The target was a multi-ubiquitin domain-containing protein from Hyphomicrobiales.

Target sequence: MSNNEDKDHPGGGRGLGGNPGQGGEHGGGDDHGGGPDKTVNLFVNEKPVTVPDKKQTGLSIKQAAIAQHVPIQLDFVLSIERGGGKTELIGDDQKITVHDGDRFLAIPNDDNS

Starting minibinder sequence: PSYREIVARLSPADRAELDRLEADFLAWADRFAAAGGTPDEPEFVREMRRHFARLDAIERRGQ

Here is the predicted structure of the unmutated complex.
Amino acid sequence: MSNNEDKDHPGGGRGLGGNPGQGGEHGGGDDHGGGPDKTVNLFVNEKPVTVPDKKQTGLSIKQAAIAQHVPIQLDFVLSIERGGGKTELIGDDQKITVHDGDRFLAIPNDDNS
Amino acid sequence: PSYREIVARLSPADRAELDRLEADFLAWADRFAAAGGTPDEPEFVREMRRHFARLDAIERRGQ
């Protein structure tokens, strides 16, 4: 436990090397390329949903939401809420880059039937 | 193509496999959460990526 020897240089953990990579979020990390694929925390129907990286599709967002207990089905229509009150439909095979805090709505196949 | 179009192109056997993969992943995710796991843990992330890869492979069979 005498692990300060680092910190403070710190990076040292209790046993001494408990800090594998502090810059996890790696703001300046693109120089690595193969660095951390950070998860993204977004919302579907106001419930928190984590996806494994920023490159998703409309379908994969819905799949993650279902796995995280959002009560939707894969045939629901997905939209993203943009600032300023705009919404935009996201197709199932449409590629989208997601960011922390993005808000999505998934509603039943919406045609007023 | 939409999910409905993709599913419509699959053989009945591939549709059944898709349904099984979805059910298996959801059941796994439910057990993971019940055991206290959270979605940002590496194990969940790896399982989700594996699931996405399996779905993509089935979609390619319909091509």
């Amino acid at each position: 436990m005498s692990n300060n020897e680092d910190k403070d240089h710190p990076g040292g953990g209790r046993g001494l090397g408990g800090n594998p990579g502090q810059g996890g979020e790696h703001g300046g990390g693109d120089d690595h390329g193969g660095g951390p694929d950070k998860t993204v925390n977004l919302f579907v129907n106001e419930k928190p949903v984590t996806v494994p990286d920023k490159k998703q599709t409309g379908l994969s967002i819905k799949q993650a939401a279902i796995a995280q207990h959002v009560p939707i089905q894969l045939d629901f229509v997905l939209s993203i809420e943009r600032g300023g009150g705009k919404t935009e439909l996201i197709g199932d095979d449409q590629k989208i880059t997601v960011h922390d805090g993005d808000r999505f709505l998934a509603i039943p196949n919406d045609d007023n039937s | 193509p939409s999910y409905r179009e993709i599913v419509a192109r699959l053989s009945p056997a591939d549709r059944a496999e898709l349904d099984r993969l979805e059910a298996d992943f959801l059941a796994w995710a439910d057990r993971f959460a019940a055991a206290g796991g959270t979605p940002d843990e590496p194990e969940f992330v790896r399982e989700m990526r594996r699931h996405f890869a399996r779905l993509d492979a089935i979609e390619r069979r319909g091509q």

All structures and outcomes here were computed predictions, without experimental confirmation.

The first variant changed E to F at position 59, in the binder's third helix, where E had no steady target contact. Put simply, the edit made the binder stick more tightly in the prediction. F59 packed against the target's L59, probably covering a hydrophobic side chain that a charged residue suited poorly. This variant became the reference.

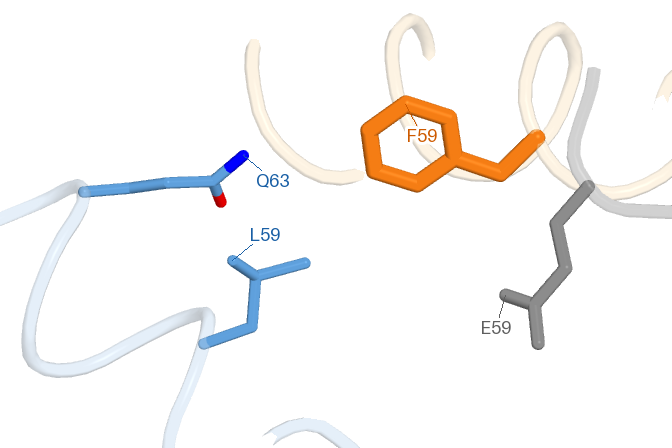
E to F at position 59 beside target L59 and Q63, with the old side chain gray, the new one orange and target residues blue. Each close-up shows one of several predicted models, with close polar atoms joined by dashes; the text counts only contacts that most of the models share.

Next came D to T at position 30, D to N at 40 and R to H at 49. D30 had hydrogen-bonded to target H69, D40 had grazed T50, and R49 had engaged P52 and formed a salt bridge with D53. The predicted outcome was a less stable complex. T30 kept its bond and N40 stayed peripheral, while H49 traded the salt bridge for a hydrogen bond and lost the bond to P52's backbone. Binder F44 also left target Q68. No single cause could be assigned, and the reference stood.

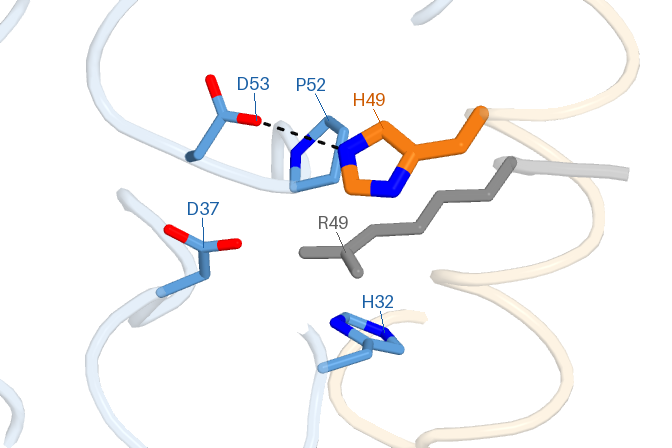
R to H at position 49, with target D37, P52 and D53.

The third variant changed E to L at position 22, A to M at 33 and L to F at 55. E22 had only brushed target Q63 and L74, A33 had brushed H69, and L55 had rested on Q63. These edits were expected to improve binding greatly. L22 packed on target L74, M33 on H69, and F55 across L59, Q63 and L74. Together they plausibly buried more nonpolar surface, and all were carried into the new reference.

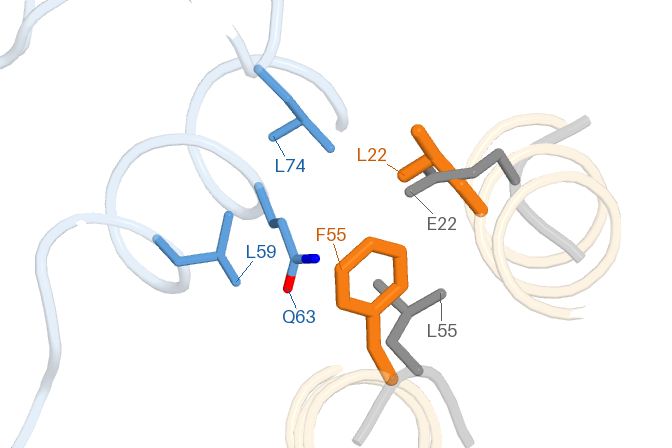
L to F at position 55 and E to L at 22, with target L59, Q63 and L74.

P to E at position 39 replaced a loop residue that lay against target Q68. The variant showed reduced predicted binding and was dropped. E39 still touched Q68 and also reached T50, so the contacts did not explain the decline. Proline's rigidity may have helped shape the loop.

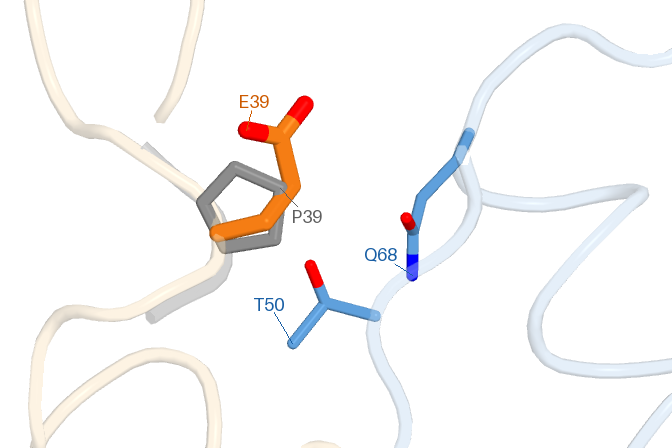
P to E at position 39, with target T50 and Q68.

Y to A at position 3 was paired with P to R at 39. Y3, in the first helix, had packed on target L59, L74 and D75, and P39 on Q68. With these edits, the modelled binder held the target far less firmly. A3 kept a backbone hydrogen bond to target D92 but lost the ring's packing, and binder F55 slipped off L59. R39 touched target P48, T50 and Q68. Uncovering the leucines was a likely cost, though losing the proline may have contributed. Neither edit was kept.

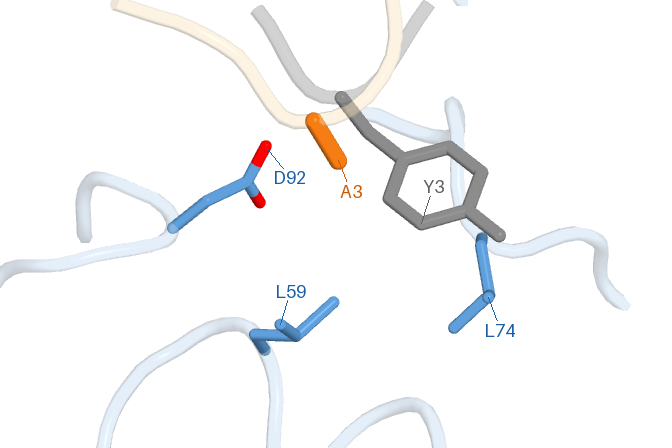
Y to A at position 3, with target L59, L74 and D92.

The next edits were R to K at position 4, L to M at 22 and F to V at 25. R4 had formed a salt bridge with target D75, L22 had packed on L74, and F25 on A67. By the model's reckoning, this binder was about as good as the reference, which stayed. K4 and V25 made no steady contact, but M22 reached target Q63 and I66 as well as L74, and binder A29 and M48 settled on A67. Gains may have offset losses, or the lost contacts mattered little.

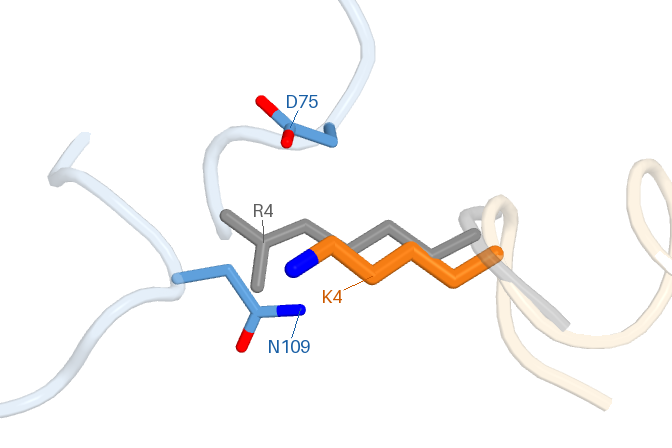
R to K at position 4, with target D75 and N109.

F to L at position 59 came with Q to N at 63. F59 had packed on target L59, and the binder's Q63 had hydrogen-bonded to target D93. Put simply, the binder was predicted to stick much as before, and the reference was retained. L59 only grazed the target's leucine, and N63 lost D93. That hydrogen bond seemed dispensable, and a smaller hydrophobic residue seemed tolerable at 59.

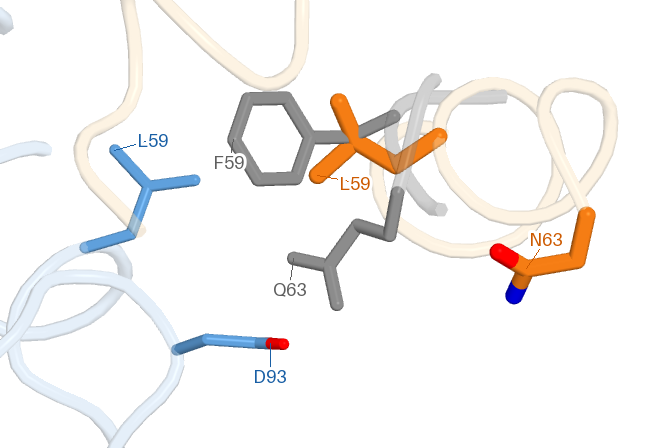
F to L at position 59 and Q to N at 63, with target L59 and D93.

Another variant changed L to E at position 26 and F to W at 52. L26 had touched target I66 and A67, and F52 had touched P52, S60 and Q63. The computed outcome was essentially unchanged stability. E26 kept only I66, while the larger W52 added target Q56. Binder F55 lost its contact with L59, so the shifts may have cancelled. The reference remained.

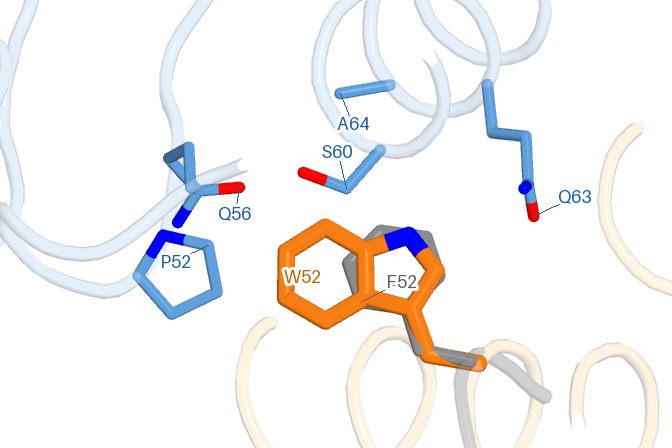
F to W at position 52, with target P52, Q56, S60 and Q63.

R to Y at position 4, F to I at 44 and M to L at 48 followed. R4 had paired with target D75, F44 had packed on Q68, and M48 on V51 and P52. The edits were expected to weaken binding sharply and were discarded. The binder shifted on the target: Y4 made no steady contact, I44 kept Q68, and L48 exchanged V51 for A64. The branched side chains may have fitted poorly, since losing the D75 salt bridge had been tolerated earlier.

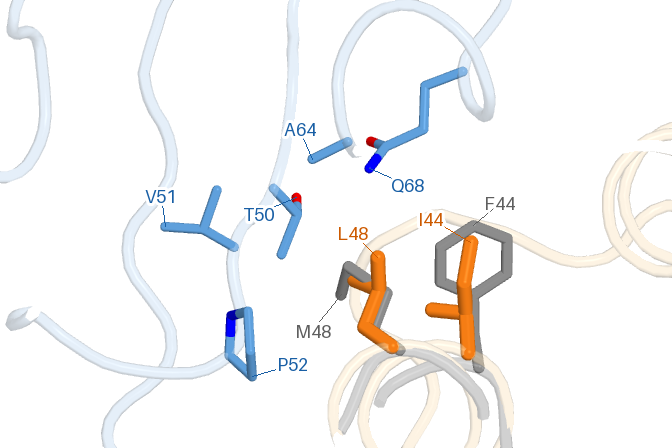
M to L at position 48 and F to I at 44, with target V51, P52, A64 and Q68.

F to M at position 55 replaced the ring spanning target L59, Q63 and L74. The variant showed greatly reduced predicted binding and was set aside. M55 merely skimmed Q63, and binder Y3 lost target D75. A flexible hydrophobic chain apparently could not substitute for a broad, flat ring.

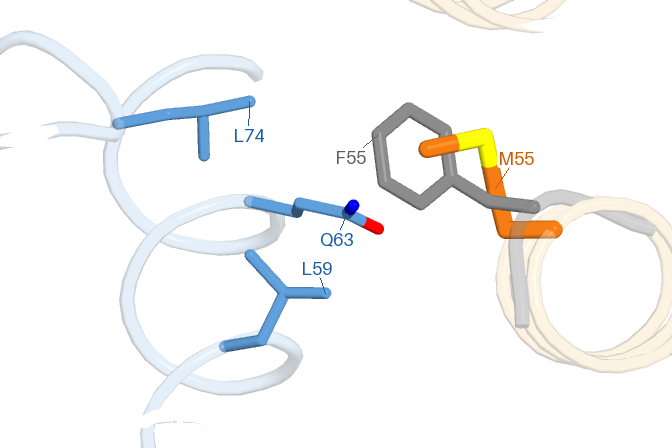
F to M at position 55, with target L59, Q63 and L74.

F to L at position 55 exchanged the same ring for the starting residue. With this edit, the modelled binder held the target much less firmly. L55 touched target Q63 but neither leucine. This isolated F55 as an important part of the third variant's gain, probably through its reach to target L59 and L74. F55 stayed.

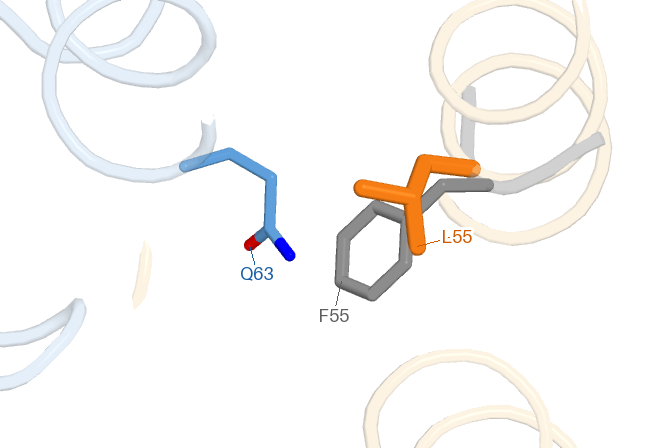
F to L at position 55, with target Q63.

S to N at position 2 and Q to H at 63 altered the binder's ends, where S2 had brushed target D92 and Q63 had bonded to D93. By the model's reckoning, the variant roughly matched the reference and did not replace it. N2 remained marginal, and H63 preserved the hydrogen bond, so these polar swaps probably changed little.

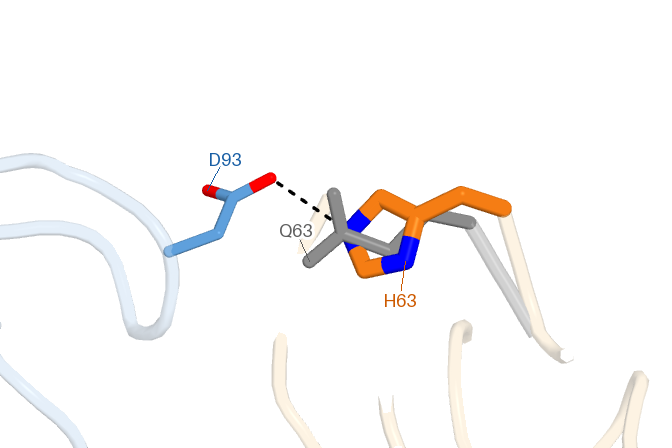
Q to H at position 63, with target D93.

L to F at position 26 was combined with M to Y at 48. L26 had lain on target I66 and A67, and M48 on V51 and P52. Put simply, the predicted complex held together less tightly, and the edits were dropped. F26 kept the same partners. Y48 left V51, touched A64 and hydrogen-bonded to the backbone of target S60, while binder F52 lost target P52. The added bulk may have crowded the neighboring ring.

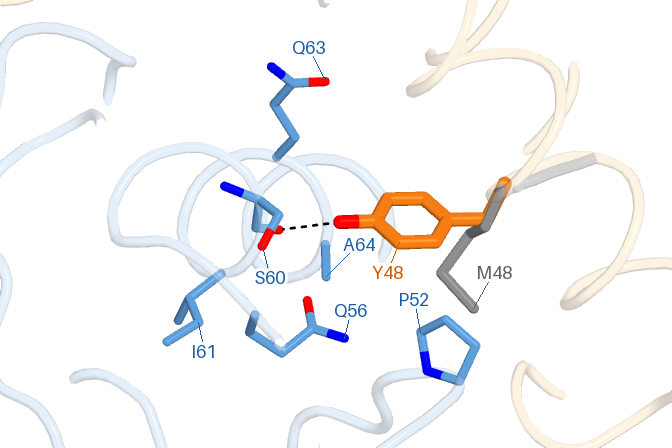
M to Y at position 48, with target P52, S60 and A64.

L to M at position 26 came with R to I at 49. L26 had packed on target I66 and A67, and R49 had made salt bridges with D37 and D53 besides engaging P52. The predicted outcome was a more stable complex. M26 kept I66 and I49 kept P52, while binder A29 gained target A67 and binder H51 gained Q63. Closer nonpolar packing may have outweighed the lost salt bridges, though neither edit was isolated. This became the reference.

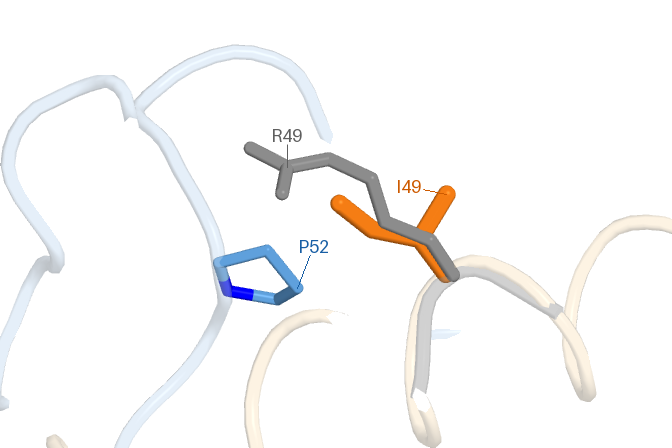
R to I at position 49, with target P52.

The next variant changed F to Q at position 25, V to K at 45 and F to N at 59. The old residues had packed on target A67, P52 and L59, respectively. These edits were expected to weaken binding greatly. The binder moved, Q25 and N59 scarcely reached their partners, and binder M33 left target H69. K45 kept P52 and added T39 and a bond to D37's backbone, which apparently could not offset making these hydrophobic positions polar. The reference stood.

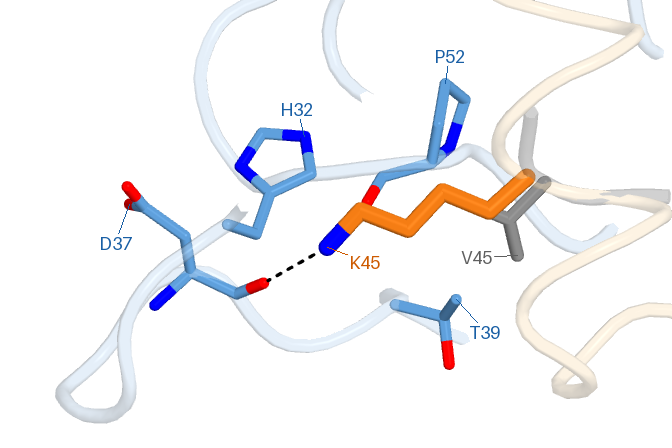
V to K at position 45, with target D37, T39 and P52.

E to R at position 5, G to Y at 36 and F to W at 52 were tried together. E5 and G36 had lacked steady contacts, while F52 had packed on target P52, S60 and Q63. The variant showed far poorer predicted binding and was discarded. No reliable placement emerged, so contacts offered no explanation. W52 had been tolerated in another setting, so losing the loop glycine or reversing the charge at 5 may have mattered.

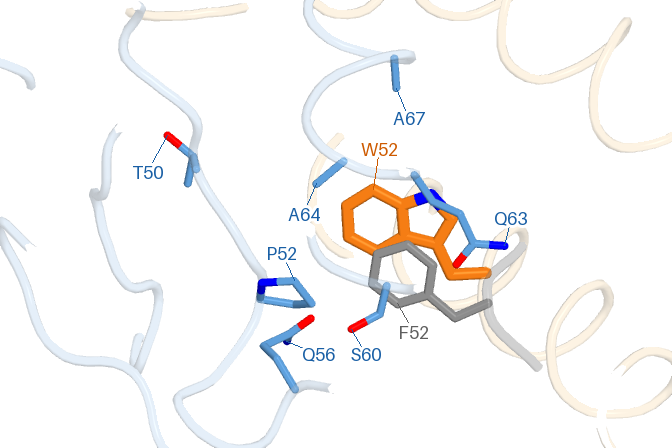
F to W at position 52, with target P52, S60 and Q63.

M to L at position 26, M to A at 33 and F to L at 55 restored starting residues. M26 had touched target I66, M33 had touched H69, and F55 had spanned L59, Q63 and L74. With these edits, the modelled binder held the target far less firmly. It shifted, and although L26 regained A67, A33 only brushed H69 and L55 only brushed L59. The decline agreed with the earlier single edits at 55, and the variant was not kept.

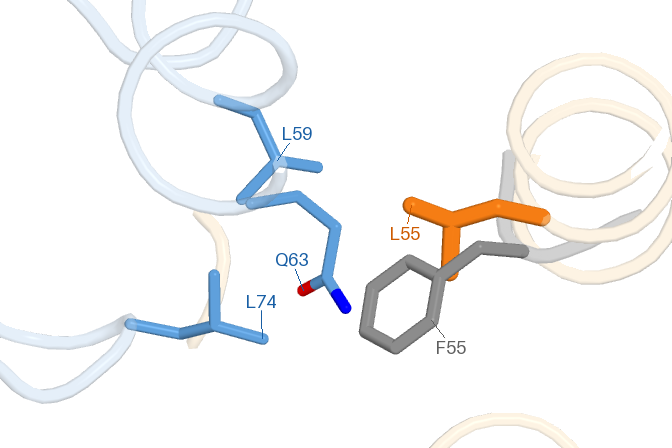
F to L at position 55, with target L59, Q63 and L74.

The best design was therefore the reference carrying L22, M26, M33, I49, F55 and F59. Its interface was confidently modelled, and its predicted binding was far better than the start's.

Final sequence: PSYREIVARLSPADRAELDRLLADFMAWADRFMAAGGTPDEPEFVREMIRHFARFDAIFRRGQ

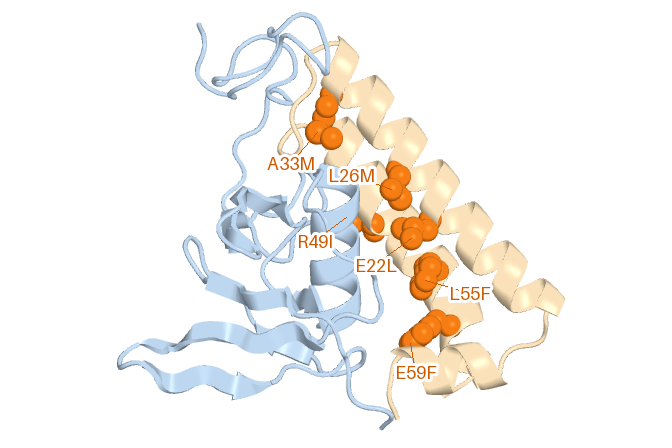
The whole final complex, with the target pale blue, the binder pale orange and side chains that differ from the start as orange spheres.

The predictions favored hydrophobic coverage of target L59 and L74. The clearest requirement was F at binder position 55, supported by a hydrophobic residue at 59 and, on evidence from combined edits, Y3 and a nonpolar residue at 22. Around target V51 and P52, they favored nonpolar residues at 45 and 49, a flexible M48 and an aromatic residue at 52. The best design also placed M26 on target I66, M33 and D30 at H69, and F44 and P39 on Q68, though of these only the proline was tested alone. The salt bridges from 4 and 49 and the hydrogen bond from 63 appeared expendable. The predictions disfavored L or M at 55 and a charge at 39 and, less certainly, shrinking Y3, putting a branched or bulky residue at 48, or making 25, 45 and 59 polar together.